The target is a bacterial ester cyclase. Its binding site is a stretch of β-sheet, together with adjoining loops and a helix.

Target sequence: MTTPRPALLRQANEALLQQGRQDAIADLFAPGYVAHVAGQTMKGHDAVAGVIEVLRRAVPELKVDVEILVEGDDRIAWLRTCRGTQSGAFKGFPASGKALVWRDMVVSRFEAGLIAEEWVVTDLAERLLLARKG

Starting minibinder, 93 residues: SKEKIEFIKNEMKSHLELFLAVLEIKEKKGLSDEKFIKILEKMFKGLREMSPKEKREFVKTLKKYKKNKKYKGKIEKFIALIMRDKIILVLSS

Predicted structure:
Amino acid sequence: MTTPRPALLRQANEALLQQGRQDAIADLFAPGYVAHVAGQTMKGHDAVAGVIEVLRRAVPELKVDVEILVEGDDRIAWLRTCRGTQSGAFKGFPASGKALVWRDMVVSRFEAGLIAEEWVVTDLAERLLLARKG
Amino acid sequence: SKEKIEFIKNEMKSHLELFLAVLEIKEKKGLSDEKFIKILEKMFKGLREMSPKEKREFVKTLKKYKKNKKYKGKIEKFIALIMRDKIILVLSS
């Protein structure tokens, strides 16, 4: 019995991003996980853990909303809207103390009930640049 | 500068790869073109529209991949959607 994929995605975002529970990574992501983001390929559970650490440090009260756009045979296209106060630094972007809202555009591919591969576009850098000008 | 060119190249690659991932869903699920375009519009809606110069640079970069077999035959579809303003992409200013 496996959790429906949309529910799994919502659970992952709650546990990992909102609560910072890195111990949940192995229950949600395949050992061979691959992420395609910012023209780069990142691999493994360490890549997931690193993203969590960066986001939780910069935006400790991060809240996320998930919108499922379409579910295919082994893939889901979905959106994540992230919001919170940037009270910590991102690499290259000192803490602003300002409200930050950004969106991640994601396709997740599943294998054996786990997230195995993702393709991500994000406007986080654009939002951080705009906040510096303000 | 070299850093600006690399940024645009990486952004183009990310947008192309996401587009291809959504295209896989369309093809396997048999989605209509209308539904596919609606999904892409929601996913690729940026903070602002690309300027004509930004659009030209983005398309110019994409055309470098036309002969790459991994992407060949699909880049033309992506460019057509960009040129028809069906996809509004975000680039840093």

The target's strands present a largely hydrophobic surface that includes L69, V70, A77, L79, M105, V107, W119 and V121. Around it lie the A38–G39 loop, the acidic G72–D74 loop and the helix bearing E126 and L129. The starting binder engages the site through helices 1 and 2. All structures and outcomes here are computed predictions, with no measured affinities behind them. Each mutant is built from, and compared with, the best design so far, called the incumbent.

## Mutant 1: I25A/K42D

Binder I25, in helix 1, rests against target V70, R75 and A77, while K42, in helix 2, forms a salt bridge with target E67 and touches L69. The double mutant underperforms the starting design by a wide margin in silico and yields no reliable pose. Alanine probably gives up hydrophobic packing, and aspartate may repel E67, but the two effects cannot be separated.

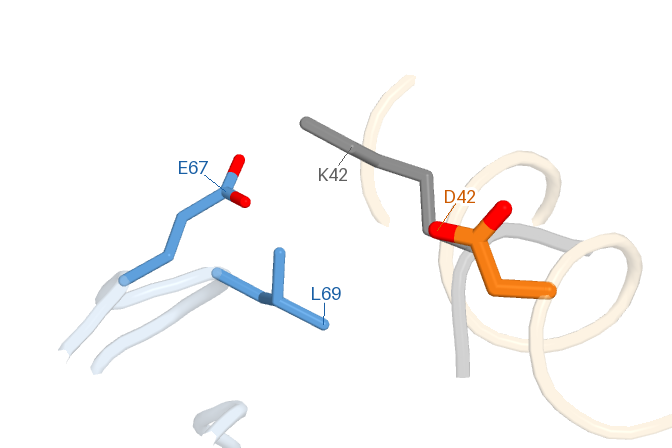
K42D is laid onto the earlier pose beside target E67 and L69, with the old side chain gray, the new one orange and target residues blue. Dashes in these pictures mark polar contacts in a single prediction; the description keeps to bonds found in a majority of the models.

## Mutant 2: R84K

Binder R84 lies in helix 5 and has no persistent contact with the target. With lysine there, the design performs about the same in silico, and the incumbent stays. K84 also makes no lasting contact, although binder M43 loses target L79. Keeping a positive charge away from the interface plausibly matters little.

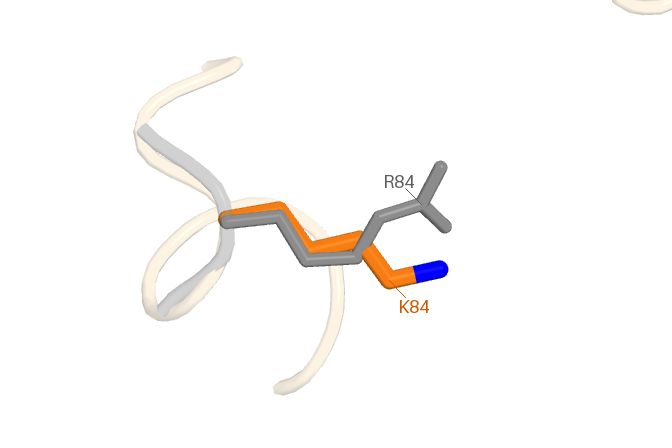
R84K is shown with no target residue near enough to draw.

## Mutant 3: S14F

In binder helix 1, S14 hydrogen-bonds to the backbone of target A38 and G39. S14F underperforms severely in silico. The ring lies against the same two residues without those bonds, and binder N10 stops packing against G39 while binder L31 gains target V70. The loop appears to favor a small hydrogen-bonding partner over hydrophobic bulk.

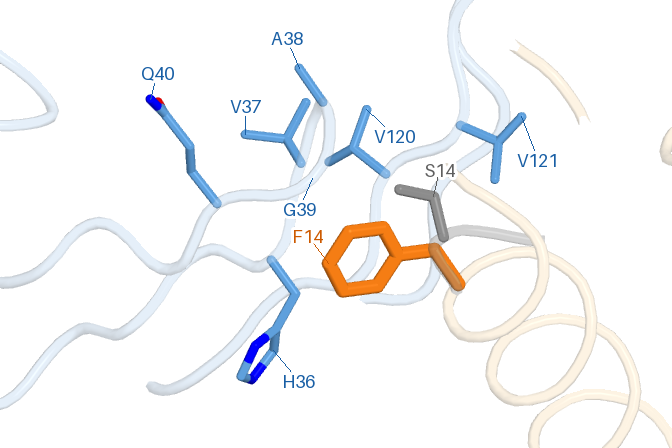
S14F is shown with target H36 through Q40, V120 and V121.

## Mutant 4: L18I

Binder L18, in helix 1, sits among target M105, V106, V107, W119 and V121. In silico, its isomer isoleucine underperforms. I18 keeps all these partners except V106, but other contacts rearrange: binder E17 replaces A21 against target W119, and binder E24 loses target R75. Branching closer to the backbone may fit this patch less well, even at similar hydrophobicity.

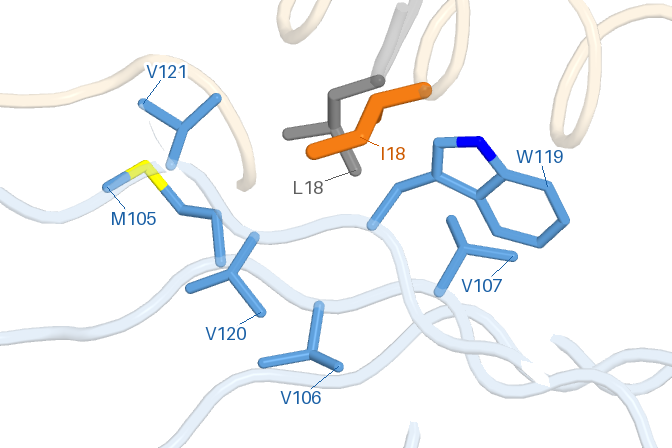
L18I appears against target M105 through V107 and W119 through V121.

## Mutant 5: A21Y

The methyl group of binder A21, in helix 1, meets target V107 and W119. The tyrosine mutant underperforms the incumbent in silico. Y21 hydrogen-bonds to the backbone of target G72 and R75 and contacts R75, A77 and V107. The pose shifts, giving binder K4 a salt bridge with target E126 but breaking the bonds from binder S14 to the target loop. Making room for the ring seems to cost more than the new contacts return.

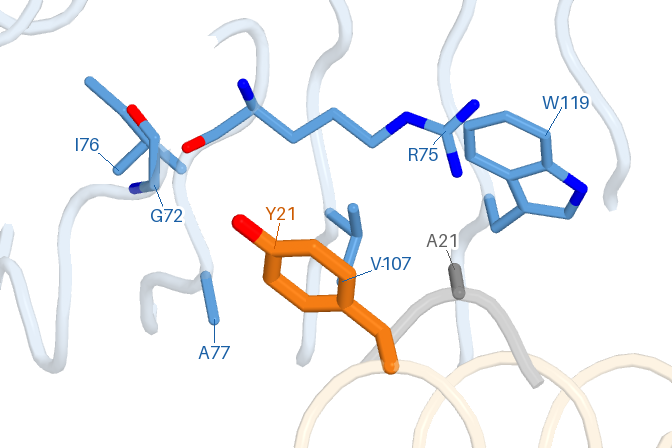
A21Y is shown among target G72, R75, I76, A77, V107 and W119.

## Mutant 6: I25F

This change puts an aromatic ring where binder I25 contacts target V70, R75 and A77. The mutant outperforms the starting design in silico and becomes the incumbent. F25 retains those partners and adds target G72, I76 and V107. In the shifted pose, binder K28 reaches target V70 and E71, while binder N10, E24 and K29 lose packing contacts. The broader side chain probably covers this part of the sheet more fully, consistent with the result for I25A/K42D.

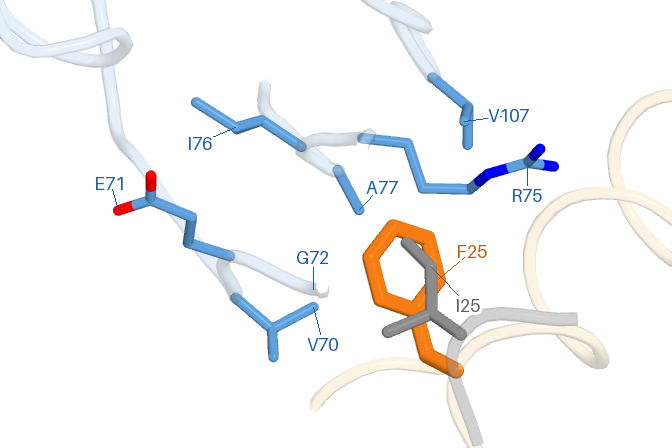
I25F is shown with target V70 through G72, R75 through A77, and V107.

## Mutant 7: E11M/L31H

In the I25F incumbent, E11 of helix 1 grazes target A38, and loop residue L31 grazes target V70. Changing both makes the design underperform heavily in silico. M11 only brushes target E126, H31 settles against V70, and binder F7 loses target A125. These modest differences do not explain so large a drop or show which change causes it.

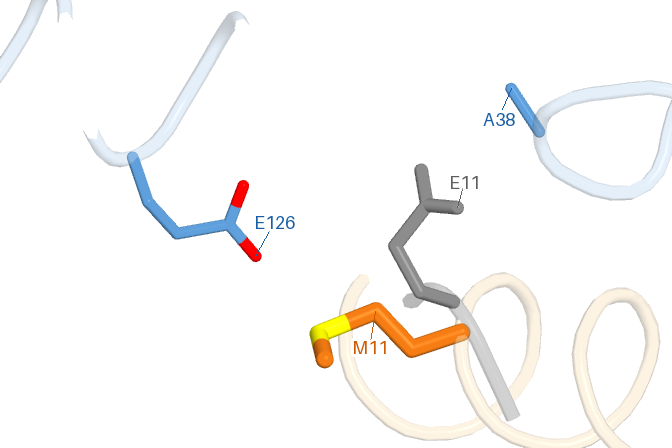
E11M appears with target A38 and E126.

## Mutant 8: E17Y/V22Y

Binder E17 and V22, both in helix 1, make only glancing contact with target W119 and V107, respectively. The pair of tyrosines greatly underperforms in silico, and the binder cannot be placed with confidence. One or both rings may crowd the interface or disturb the binder's own helix packing.

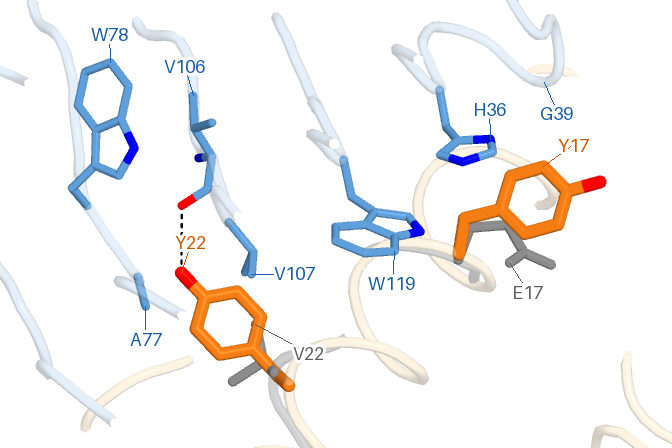
E17Y/V22Y is shown with target residues including H36, A77, V107 and W119.

## Mutant 9: M43I

From helix 2, binder M43 reaches target L69, L79, M105 and V106. Isoleucine underperforms it by a large margin in silico, leaving no dependable pose to inspect. A likely explanation is that this patch suits the long, flexible methionine, whose reach a shorter, β-branched residue cannot match.

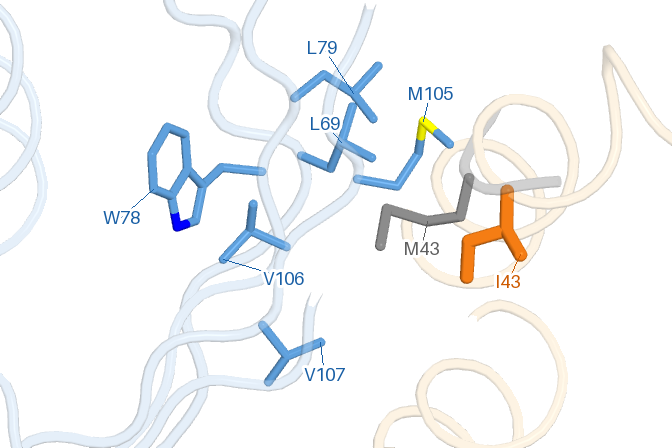
M43I is laid onto the earlier pose near target L69, W78, L79 and M105 through V107.

## Mutant 10: S14P/I39V

Binder S14 bonds to the backbone of target A38 and G39, and I39, in helix 2, lies against target L69 and V70. This combination underperforms in silico. P14 touches the loop without hydrogen-bonding to it, V39 keeps both partners, and binder K28 loses target V70 and E71. Loss of the hydroxyl is a plausible cause, as in S14F, although helix strain from proline or the smaller valine could contribute.

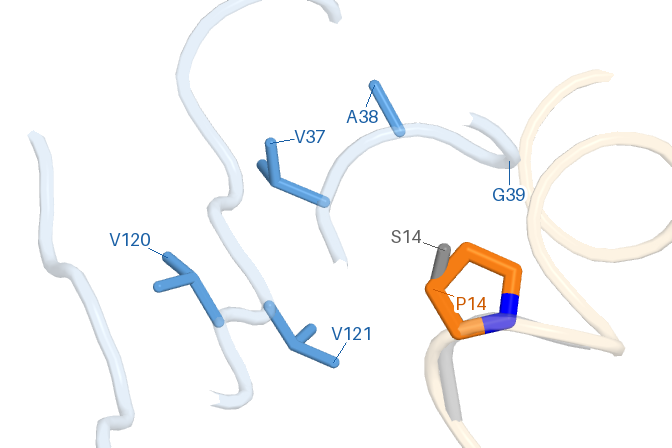
S14P is shown beside target V37 through G39, V120 and V121.

## Mutant 11: L18K/L31I

The incumbent's L18 contacts target M105, W119 and V121, whereas its L31 only skims target V70. In silico the mutant underperforms drastically, and no credible pose emerges. Burying a charged lysine on a hydrophobic patch is the likelier problem, given that even L18I is unfavorable, but L31I is not tested alone.

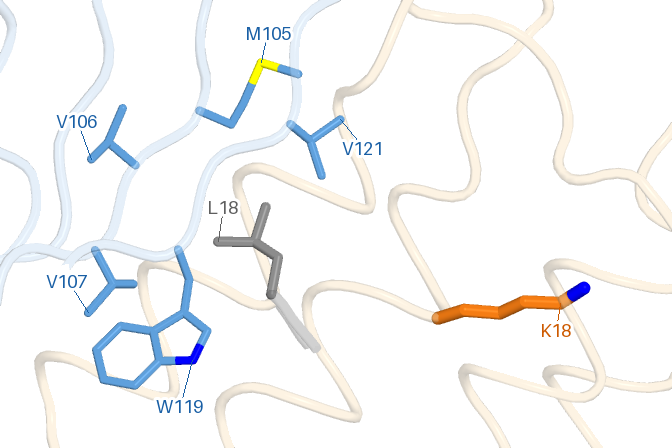
L18K is overlaid on the earlier pose with target M105 through V107, W119 and V121.

## Mutant 12: S14N

Here a polar amide replaces the binder hydroxyl that bonds to the backbone of target A38 and G39. The mutant strongly underperforms the incumbent in silico. N14 makes only faint contact with target A38 and V121, binder F7 loses target A125, and binder K28 leaves target V70 and E71. Polarity alone appears insufficient, since the loop probably requires the short reach and geometry of serine.

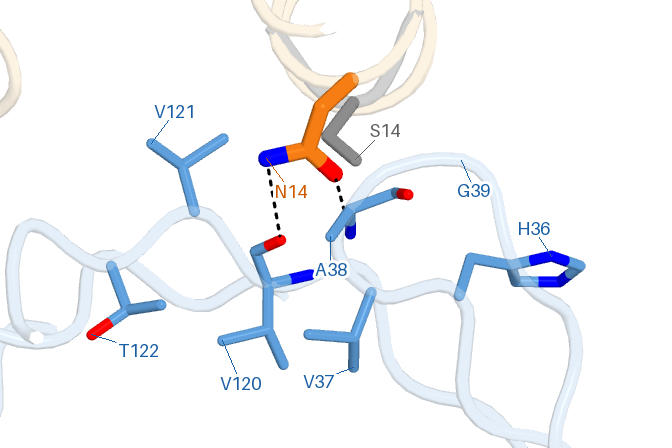
S14N appears with target H36 through G39 and V120 through T122.

## Mutant 13: K28E

Binder K28, late in helix 1, lies along target V70, E71 and G72. With its charge reversed, the design underperforms sharply in silico. The pose shifts, and E28 contacts target G72 and D73, forming a hydrogen bond to the D73 backbone. Its carboxylate also sits close to those of D73 and D74, and repulsion from this acidic loop probably outweighs the new bond.

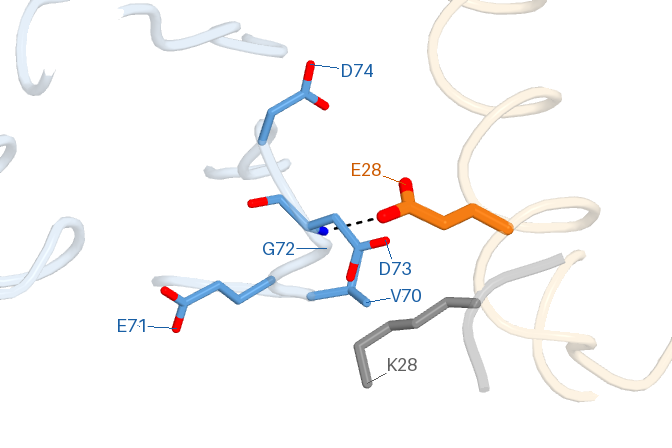
K28E is shown next to target V70 through D74.

## Mutant 14: L31Y

This single change enlarges binder L31, the loop residue in marginal contact with target V70. Tyrosine underperforms leucine by a wide margin in silico. Y31 does pack against V70, and binder K29 gains a salt bridge with target D73. However, binder I39 loses target L69, and binder K28 leaves V70 and E71 and lies near the like-charged target R75. The ring may displace its neighbors from more useful positions.

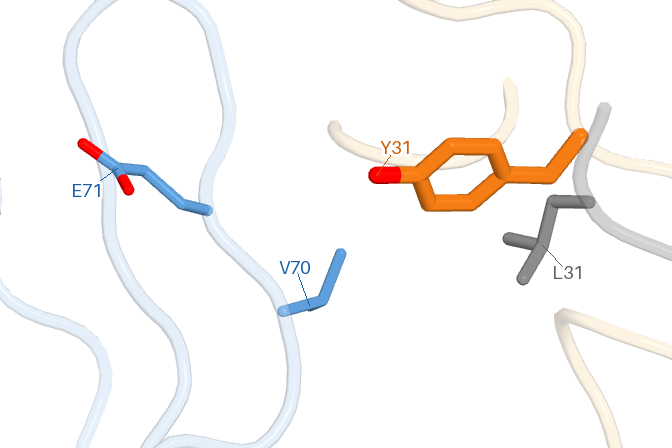
L31Y is shown near target V70 and E71, with the old binder laid onto the new pose.

## Mutant 15: M43W

Tryptophan replaces the binder methionine that spans target L69, L79, M105 and V106. The resulting design underperforms severely in silico and has no well-defined pose. Together with M43I, this suggests that hydrophobicity is not enough here and that the patch needs a slender, adaptable side chain.

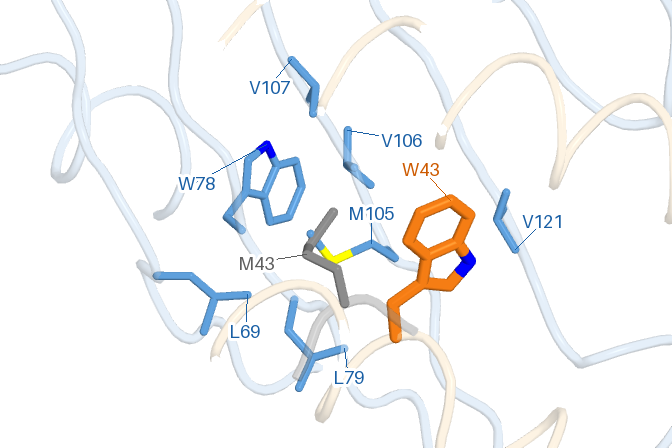
M43W appears among target L69, W78, L79, M105 through V107, and V121.

## Mutant 16: K29L/E76F

In the incumbent, neither K29 in helix 1 nor E76 in helix 5 holds a stable contact with the target. The double mutant outperforms it in silico, and both changes are carried forward. L29 rests against target G72, while F76 has no consistent target partner. The pose shifts so that binder N10 and K13 meet target G39, N10 with a backbone hydrogen bond. Binder K28 loses target V70 and E71, and binder I39 loses target L69. Leucine may help seat helix 1 between the target loops, but an indirect effect of F76 cannot be excluded.

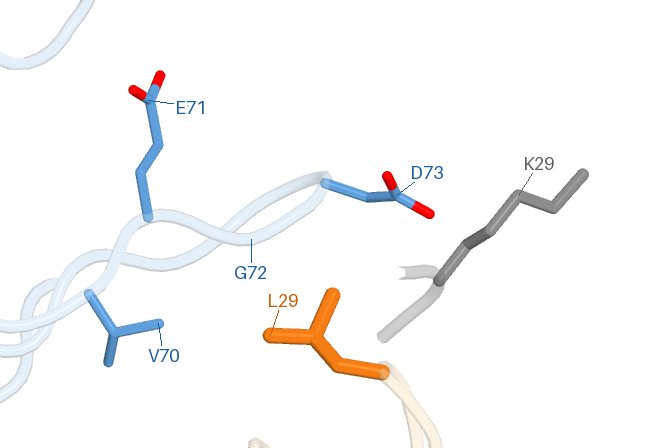
K29L is shown beside target V70 through D73, with the old binder laid onto the new pose.

## Mutant 17: S14Y/L89F

In the new incumbent, S14 still bonds to the backbone of target A38 and G39, and L89, in helix 5, contacts target E126, L129 and L130. These aromatic replacements underperform heavily in silico. F89 keeps the same partners, whereas Y14 trades the hydrogen bonds for packing, and binder N10 loses its backbone bond to G39. The other results at position 14 point to S14Y, although the effect of L89F is not isolated.

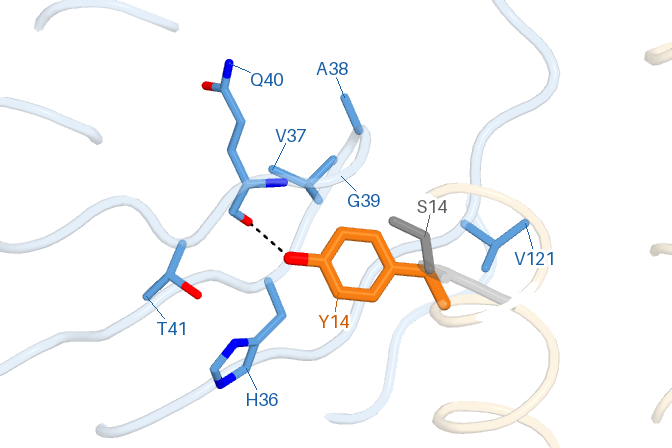
S14Y is shown with target H36 through T41 and V121.

## The final design

The best design is mutant 16, which carries I25F/K29L/E76F. It far outperforms the starting design in silico, and its interface is predicted with confidence.

Final sequence: SKEKIEFIKNEMKSHLELFLAVLEFKEKLGLSDEKFIKILEKMFKGLREMSPKEKREFVKTLKKYKKNKKYKGKIFKFIALIMRDKIILVLSS

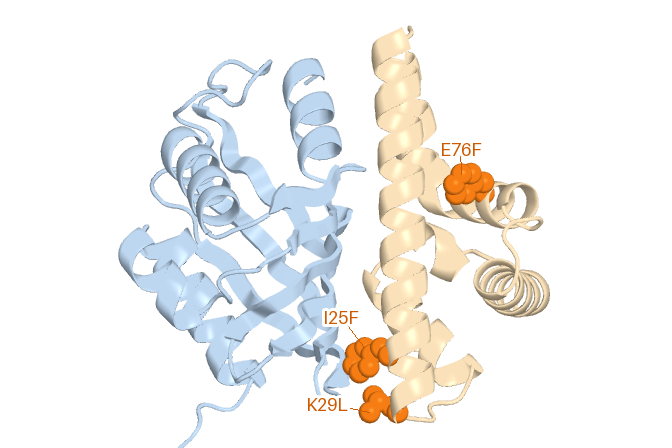
The final complex is shown with the target pale blue, the binder pale orange and the side chains changed by I25F/K29L/E76F as orange spheres.

## What the target favors

The predictions favor a binder whose first helix lays closely fitted hydrophobic side chains across the target sheet. Leucine suits position 18, against target M105, V107, W119 and V121. Position 21 does better with a small alanine than with tyrosine, whereas position 25 benefits from phenylalanine over target V70, R75 and A77, the only gain traced to a single change. From helix 2, a flexible methionine at position 43 is preferred against target L69, L79 and M105.

At the edges of the site, the models favor serine at binder position 14 to hydrogen-bond with the backbone of target A38 and G39, and lysine over glutamate at position 28, which in the final design forms a salt bridge with target D74. Leucine at position 29 is supported only in combination with binder F76. Binder K86 and L89 contact the target helix around E126, although their individual importance is untested.

The predictions argue against replacing binder S14, even with another polar residue, against β-branching at position 18 or 43, and against a bulky ring at position 21, 31 or 43. An acid facing target D73 and D74 is also disfavored, as is, with less certainty, a charge at position 18. Added contacts tend not to pay when they cost the binder its serine hydrogen bonds to the target loop.